A minibinder against a YecA family protein

The target is a YecA family protein from Burkholderiales, and the chain shown may be only one domain of it.

Target sequence: MSSISTTSPLSDDEYAELDLLLAKPALAQRAMDVSMLEGLITAAALSPNQLASSLWLPWVWDRAAGAEASTLDAADTARAEALARRHFDYMVEWLAKDPNSFEPIYECGREWSVPGWCTGFMRGTALDKPQWAALAVSHPEYLAPFKHLACATELDDEAAEEAMEAVIPSVIAINEAWARQRHLKSQAHSQAGSTVLREVPKTGRNDPCHCGSGKKYKKCCAGADSAAG

The starting binder has 81 residues: MRSSEYYRALYELAKASGMAKPVFETENYSVYQMEAPYRNSDGSRQGRYFIVDRDGNLVRVVPYFDDSDYEEAVRAARALE

The two are predicted to dock like this:
């Protein structure tokens, strides 16, 4: 990691600040929360087209309909936008430079909504429909976890756990697929990269609570850590 | 890194902004509520109950997903007595 002076991740204080700003009464309970916002910007960052923040910010202010402007006062709007844009820029760099370390915010505790994250993600896919529609045709399995979890009320616990285990591998696989696409275009006369450089890891229910990953907190200990604070 | 430091910062900001409303107290603890901006499709929210001791220290957080979480926060505050 010889990273240049690039986008810093949000600190705990800055996450708390953004969470508070999005919860303010001026937004009338229409805004996304931080988990849904991260899902939204993760999908936007994955897109092979550069998506300006003007495309996704309206959905941060009003998750159902989109809003041309925040109803927060000017200072709070500017601060929320700055924090959201910095998290987006960080996500773009993260997926470009070290995608195998990708970890959504809900891996830090069960207080972060996974269905909310996935709902935001699916909103983000709508911002670049032609690219995501082509992906849905060629690799429908990459989108299935997000779709299932966004509508999780129809899943039993085992199906929900299986879908959750597939979220991170699917983000990585989508990122690889589109990284290869950009690479092939820029090196059209050099060499054709394989579009199948890695298989998505199999996730299964057959293993008992095996802590090989250390981050399967959903099966072992997710709720207790967050509640204890 | 999204641990007790995040929740302490959130509680302090919510309290300073008038967004942490007192909803219950025991002899030695107070429970404050900060509501989430929306309810997820599964009925959950990203709201918080903060349990605070007499010195103002945050000692427990209960996620606020539905009405039963209020009862959980009350039980947690009573159990700390």
């Amino acid at each position: 990691m010889s990273s240049i002076s690039t986008t810093s991740p949000l600190s705990d204080d800055e996450y708390a600040e953004l969470d508070l700003l999005l919860a303010k009464p001026a937004l009338a309970q229409r805004a996304m929360d931080v988990s849904m916002l991260e899902g939204l910007i993760t999908a936007a960052a994955l897109s092979p087209n550069q998506l300006a923040s003007s495309l996704w910010l309206p959905w941060v202010w009003d998750r159902a309909a989109g809003a041309e402007a925040s109803t927060l006062d000017a200072a709070d709007t500017a601060r929320a936008e700055a924090l959201a844009r910095r998290h987006f820029d960080y996500m773009v760099e993260w997926l470009a430079k070290d995608p195998n370390s990708f970890e959504p915010i809900y891996e830090c505790g069960r207080e972060w909504s996974v269905p909310g994250w996935c709902t935001g993600f699916m909103r983000g896919t709508a911002l670049d429909k032609p690219q995501w529609a082509a992906l849905a045709v060629s690799h429908p399995e990459y989108l299935a976890p997000f779709k299932h979890l966004a509508c999780a009320t129809e899943l039993d616990d085992e199906a929900a756990e299986e879908a959750m285990e597939a979220v991170i591998p699917s983000v990585i696989a989508i990122n690889e697929a589109w990284a290869r696409q950009r690479h092939l275009k820029s090196q059209a006369h050099s060499q054709a990269g394989s579009t199948v450089l890695r298989e998505v890891p199999k996730t299964g229910r057959n293993d008992p609570c095996h802590c090989g990953s250390g981050k399967k907190y959903k099966k072992c200990c997710a709720g207790a850590d967050s509640a204890a604070g | 890194m999204r641990s007790s430091e995040y929740y302490r910062a959130l509680y302090e900001l919510a309290k300073a902004s008038g967004m942490a409303k007192p909803v219950f107290e025991t002899e030695n603890y107070s429970v404050y509520q900060m509501e989430a901006p929306y309810r997820n499709s599964d009925g959950s929210r990203q709201g918080r109950y903060f349990i605070v001791d007499r010195d103002g220290n945050l000692v427990r957080v209960v996620p606020y997903f539905d009405d039963s979480d209020y009862e959980e926060a009350v039980r947690a505050a009573r159990a700390l007595e």

The site combines a helical face of the target, running from D12 to A23, with loop residues that include K24, D33, R63, E111 and W112. It mixes acidic side chains with nonpolar ones such as A16 and L20. The binder approaches it with its first helix, two strands and several loops. All structures and outcomes here come from computation, and no affinity has been measured. Each mutant is compared with the template, meaning the best design up to that point, and every replacement is in the binder.

Introduced into the template, D42Y produces essentially no net change in predicted binding. The aspartate, in a binder loop, only grazes target P115. In a shifted pose the larger tyrosine brushes S113, P115, G116 and T119 without settling against any of them. Such light contact apparently adds little, and the template is kept.

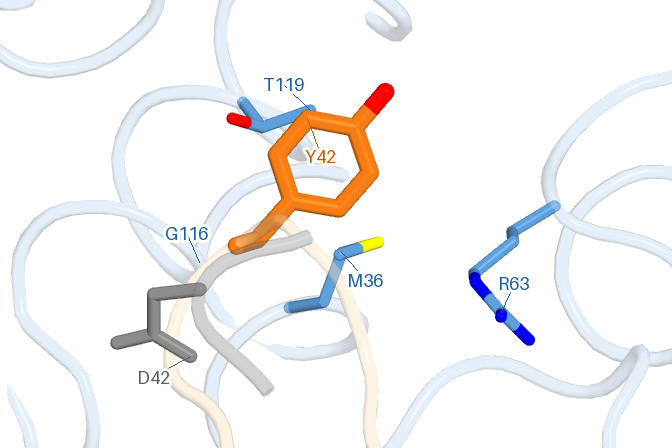
D42Y near target M36, R63, G116 and T119, with the old binder laid onto the new pose, the old side chain gray, the new one orange and target residues blue. Here and below, any dashes link polar atoms that lie close in one sampled model; the description keeps to bonds found in a majority of the models.

With R2A+R48N, the template is expected to remain the better binder. Near the binder's N-terminus, R2 hardly reaches target D12, while A2 rests on E111 in a shifted pose. On the third strand, R48 forms a salt bridge with target D19, and the shorter, neutral asparagine finds no lasting partner. Binder S3 gains a hydrogen bond to D12, but M1 leaves D12 and P63 leaves E111. The lost charge pair is a plausible cause, although the replacements are not tested separately.

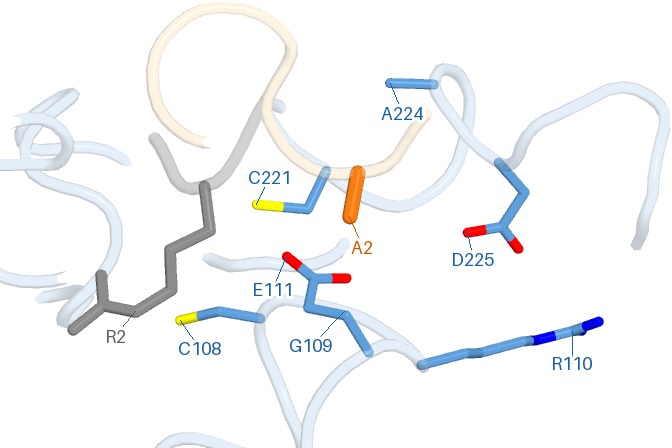
R2A near target C108, G109, R110 and E111, with the old binder laid onto the new pose.

Y6K+P37G is predicted to make a far looser binder than the template. In the first helix, Y6 lies against target D12, Y15, A16 and W112 and hydrogen-bonds to D19, while the loop residue P37 rests on A23 and D33. The mutant cannot be placed reliably on the target. Lysine complements the site's charge but lacks a flat ring, and glycine gives up the surface and rigidity of proline, so either could be responsible.

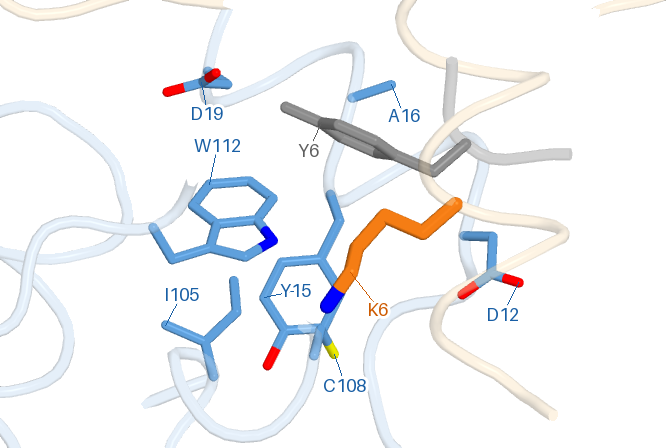
Y6K among target D12, Y15, A16, D19 and W112.

In the computational screen, S4D+Y6W is predicted to weaken binding greatly, and no dependable pose emerges. Both positions lie in the first helix, where S4 has no regular contact with the target. Tryptophan keeps position 6 aromatic, but it is bulkier and lacks the hydroxyl suited to bonding with target D19. The aspartate also brings negative charge toward an acidic surface, so the ring alone cannot be blamed.

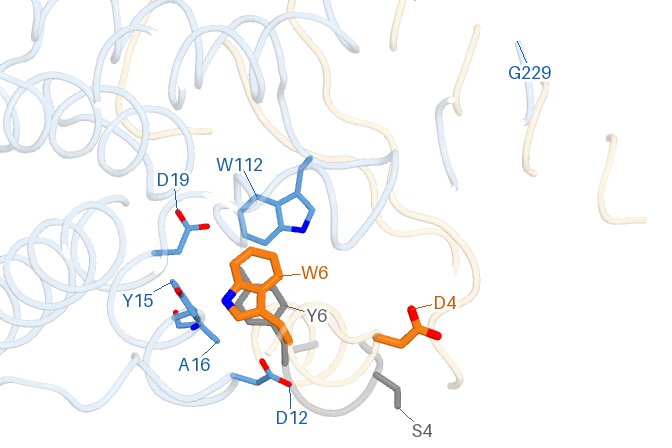
Y6W and S4D, with target D12, Y15, A16, D19 and W112.

Placed in the template, Y6R+F65V produces a large loss in predicted binding and leaves the pose uncertain. Arginine could in principle pair with target D19, but it is a poor copy of the tyrosine ring lying against Y15 and W112. In a binder loop, valine also removes the ring that F65 lays against target E111. Both changes take aromatic surface out of the interface.

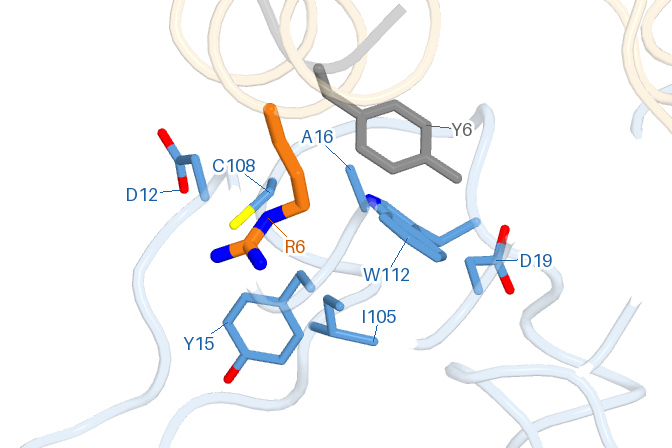
Y6R among target D12, Y15, A16, D19 and W112.

If A9P is made, the template is expected to be by far the better binder. A9 sits within the first helix, against target D13, and the mutant has no reliable pose. Proline lacks the amide hydrogen needed for helical hydrogen bonding. It probably distorts the helix that presents Y6 and L10, which would cost much more than the small contact of alanine itself.

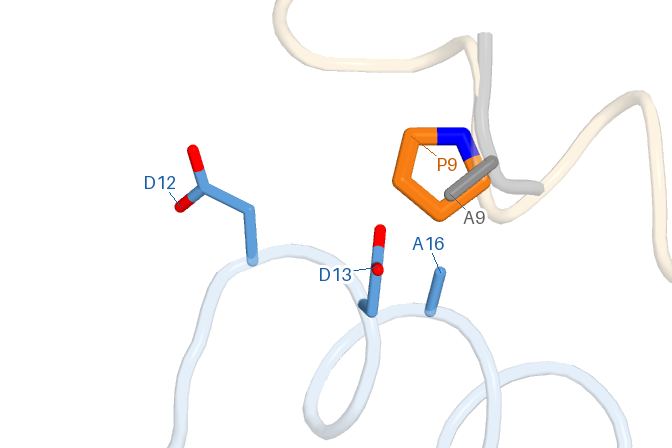
A9P laid onto the earlier pose, beside target D12, D13 and A16.

Y38N+N40L likely gives a looser binder than the template, according to the prediction. In a binder loop, Y38 hydrogen-bonds to target D33 and lies against D33, M36 and R63. Asparagine loses these contacts and merely skims Q29. Position 40, in the same loop, engages the target with neither side chain, so the loss of the large ring is the more evident explanation.

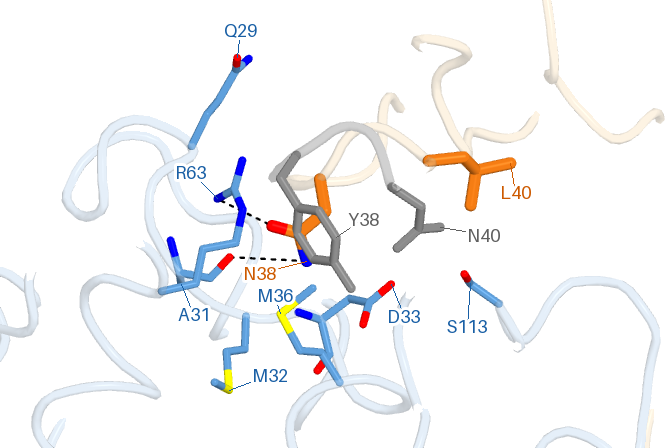
Y38N and N40L, with target Q29, D33, M36 and R63.

The screen predicts that A14L+M19D weakens binding severely, with no trustworthy placement of the mutant. A14, in the first helix, is just within reach of target L20, and the loop residue M19 covers L20, A23 and K24. Aspartate might pair with the lysine, but it would put a charge against a largely nonpolar patch. Leucine at position 14 may also crowd the binder's helix.

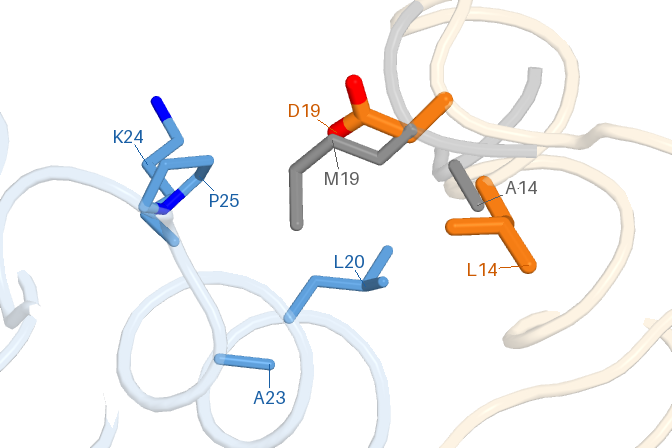
M19D and A14L, with target L20, A23, K24 and P25.

Introduced into the template, M34F+V59K produces a gain in predicted binding. On the second strand, M34 contacts target L20, whereas phenylalanine covers both L20 and A23. Position 59, on the fourth strand, stays clear of the target. The pose shifts, and binder S3 now hydrogen-bonds to E111 and Q46 to S113. R48 trades its D19 salt bridge for a hydrogen bond to the E111 backbone, and L13 leaves A16. Fuller coverage of the nonpolar patch is a reasonable explanation, though the lysine may contribute. This mutant becomes the template.

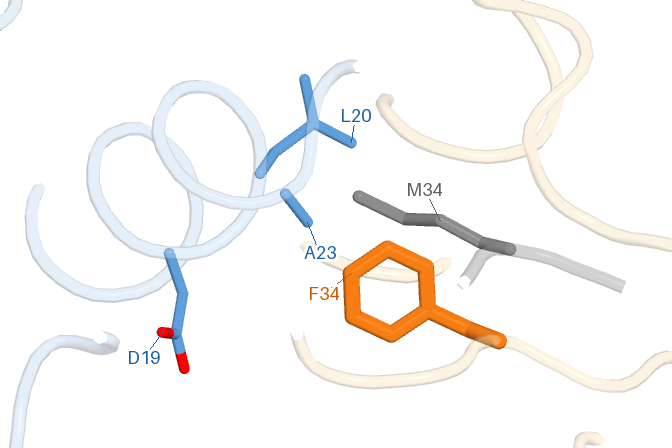
M34F beside target D19, L20 and A23.

If Y38M+R48N goes ahead, the new template is predicted to remain the better binder. Methionine preserves the loop's contacts with target D33, M36 and R63 but cannot keep the hydrogen bond to D33. N48 again makes no lasting contact, here forfeiting the bond to the E111 backbone. As the pose moves, binder R8 loses a salt bridge with D13 and Q46 its bond to S113. Both mutants containing R48N fare worse, which suggests, without proving, that the reach of arginine matters.

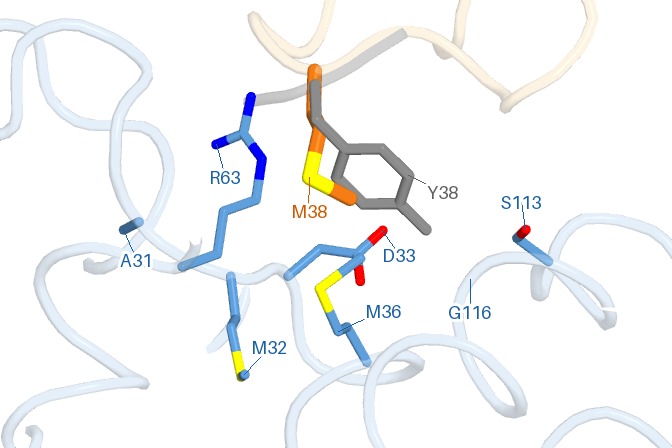
Y38M near target M32, D33, M36 and R63.

M19T+P37S is expected to yield a much looser binder, and its pose cannot be established. In the template, these loop residues cover adjoining parts of the target, M19 spanning L20, A23, K24 and P25, and P37 meeting A23 and D33. Small hydroxyl-bearing side chains offer less nonpolar surface, and serine may also relax the loop. The result resembles the earlier ones at these positions, but neither position is changed alone.

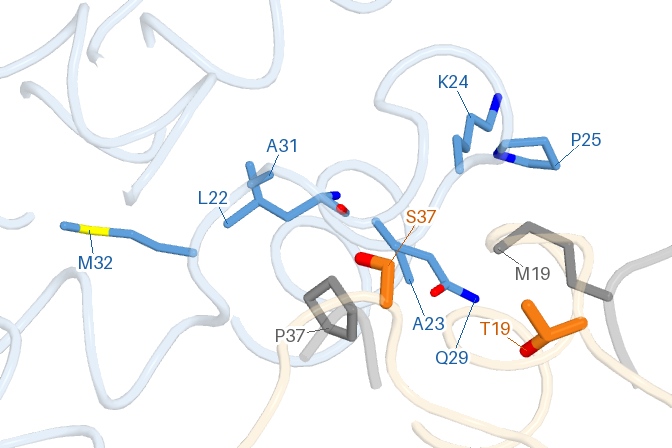
P37S and M19T laid onto the earlier pose, near target L22, A23, K24, P25 and A31.

In the screen, Y6R alone is predicted to weaken binding drastically. The template's tyrosine lies against target Y15, A16 and W112 and bonds to D19, and without it no convincing pose is found. This single replacement shows that a change at position 6 is enough to undo the modelled interface. Together with the lysine and tryptophan mutants, it suggests that the target favors the particular shape and hydroxyl of tyrosine over positive charge or aromatic bulk.

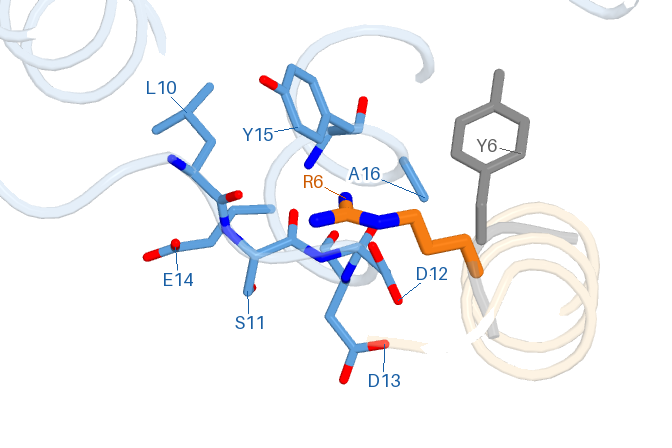
Y6R laid onto the earlier pose, near target D12, D13, Y15 and A16.

Brought into the template, R45L+V62P produces a steep loss in predicted binding. Neither R45, in a loop, nor V62, on the fourth strand, holds a contact with the target, and of the new residues only the proline grazes E111. In the shifted pose, binder R8 loses D13, Q46 loses S113 and R48 returns from the E111 backbone to D19, while R2 meets D12 and L13 regains A16. These exchanges hardly explain so large a loss. Proline may disturb the strand, and leucine removes a positive charge from a binder facing an acidic site.

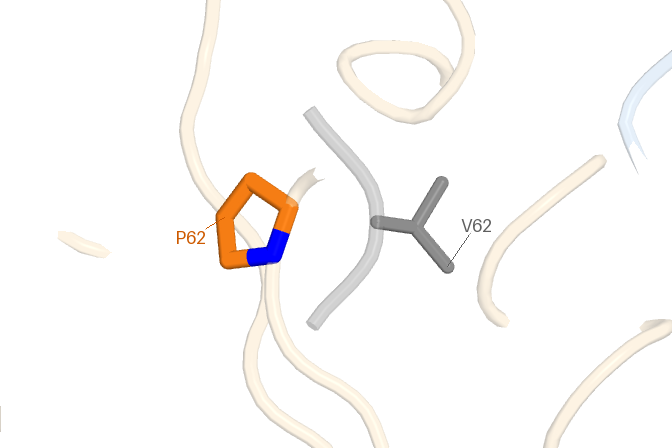
V62P, with the old binder laid onto the new pose and no target residue close enough to draw.

With S17E+Y38F, the template is predicted to be outperformed. S17, in the first helix, makes only glancing contact with target L20, whereas the longer, acidic glutamate forms a salt bridge with K24. F38 lacks the tyrosine hydroxyl and, in this shifted pose, has no persistent target contact. Binder D42 settles against M36 and R63, S3 bonds to the backbone of C108, and R48 lets go of the E111 backbone. The new charge pair may drive the gain, and the hydrogen bond from position 38 to D33 appears dispensable in this setting. Both replacements are carried forward.

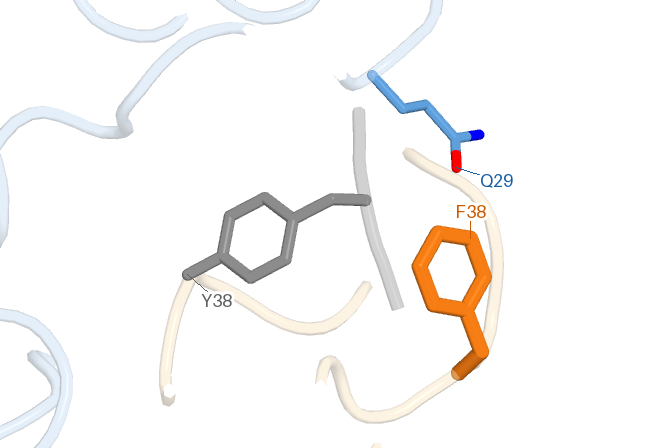
Y38F near target Q29, with the old binder laid onto the new pose.

V61A is predicted to make the binder tighter than the template. Neither valine nor alanine at this fourth-strand position engages the target, so the effect is presumably indirect. The pose adjusts so that binder R48 lies against E111 and bonds to its backbone again, and P63 meets R110, while D42 leaves M36. A smaller side chain may let the strands sit closer to this target loop. The mutant becomes the template.

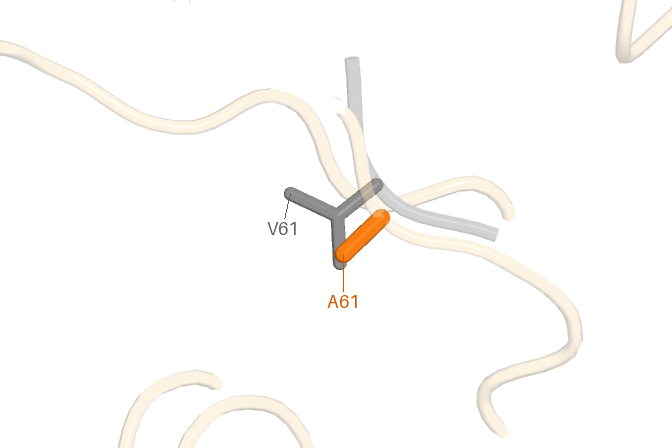
V61A, with no target residue close enough to draw.

Computationally, Y7W+A9P is predicted to weaken binding sharply. In the first helix, Y7 normally rests on target E111 and A9 on D13. The mutant adopts a different pose altogether, with W7 against T119 and P9 faintly touching R30, R63 and A64. Since A9P alone was very damaging in an earlier template, a distorted helix could account for this result, and little can be concluded about tryptophan at position 7.

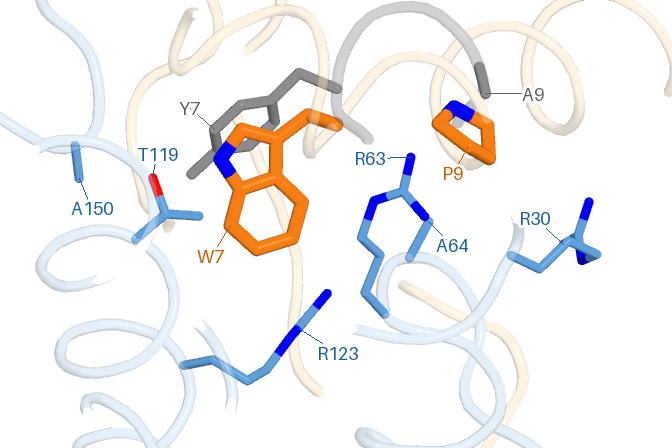
Y7W and A9P near target R30, R63, A64 and T119, with the old binder laid onto the new pose.

Added to the template, M1L+S44N produces a gain in predicted binding. At the N-terminus, leucine keeps the contacts of methionine with target Y15, C108 and W112 but gives up D12. The loop position 44 has no regular target contact before or after. Binder Q46 loses its hold on S113, and D69 its salt bridge with R110. The contacts do not explain the gain, although a compact, branched side chain may suit that nonpolar corner. Both replacements enter the template.

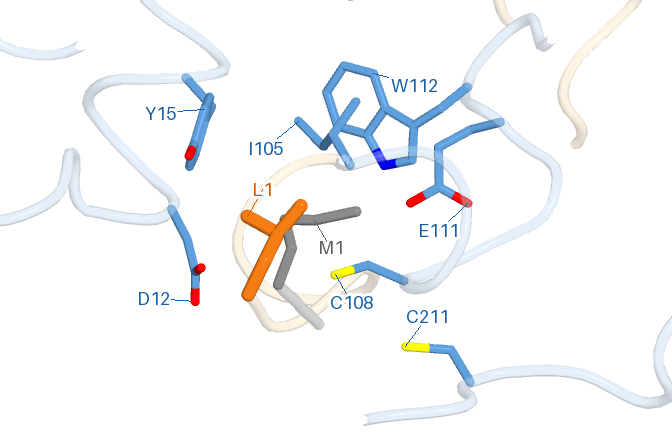
M1L among target D12, Y15, C108 and W112.

If Y11A+E72A is made, the template is expected to be much the better binder. E72, in the second helix, forms a salt bridge with target R110 that alanine cannot make. Y11, in the first helix, does not engage the target, but its ring may support the binder's fold. The pose shifts, and binder F34 loses A23, P37 loses A31 and F38 loses M32. Either the missing charge pair or weakened internal support could underlie this wider loosening.

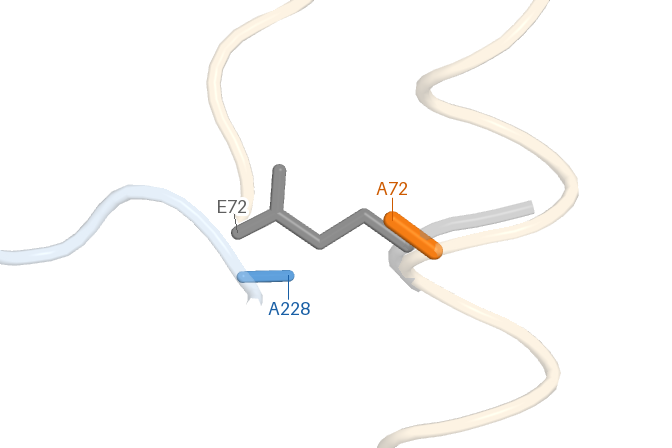
E72A near target A228, with the old binder laid onto the new pose.

The best design overall carries M1L+S17E+M34F+Y38F+S44N+V59K+V61A. It is predicted to bind far better than the starting design, and its interface is modelled with confidence.

Final sequence: LRSSEYYRALYELAKAEGMAKPVFETENYSVYQFEAPFRNSDGNRQGRYFIVDRDGNLKRAVPYFDDSDYEEAVRAARALE

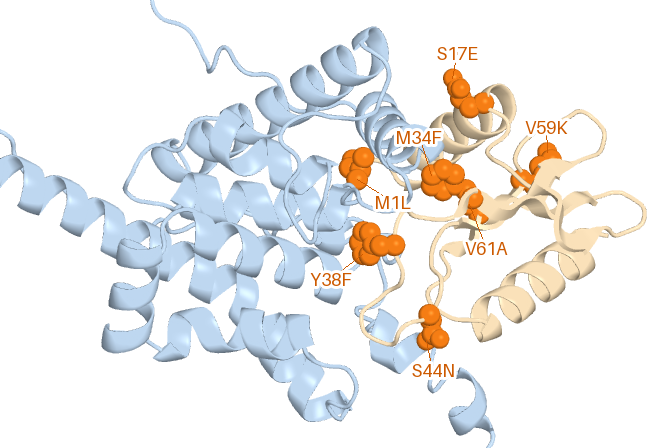
The final complex, with the target pale blue, the binder pale orange and the side chains that differ from the start as orange spheres.

The predictions favor a binder with an unbroken first helix and a tyrosine at position 6, lying against target Y15, A16 and W112 and bonding to D19. Binder L1 adjoins it at Y15, C108 and W112, and a small A9 faces D13. The target patch around L20 and A23 favors nonpolar cover, supplied by binder L10, L13, M19, F34 and P37. Position 38 suits an aromatic ring, with no evident need for a hydroxyl, and in the final model F38 lies against target M32, D33, M36 and R63.

Around these contacts, the models favor complementary charges, pairing binder R8 with target D13, R48 with D19, E17 with K24 and E72 with R110. Binder S3 and R48 also hydrogen-bond to the target loop around E111, and alanine is preferred to valine at binder position 61. The clearest changes to avoid are proline at position 9 and loss of the tyrosine at position 6. On the weaker evidence of paired replacements, the predictions also disfavor proline at 62, small or polar residues at 19 and 37, asparagine at 38 or 48, and trimming Y11 and E72 to alanine.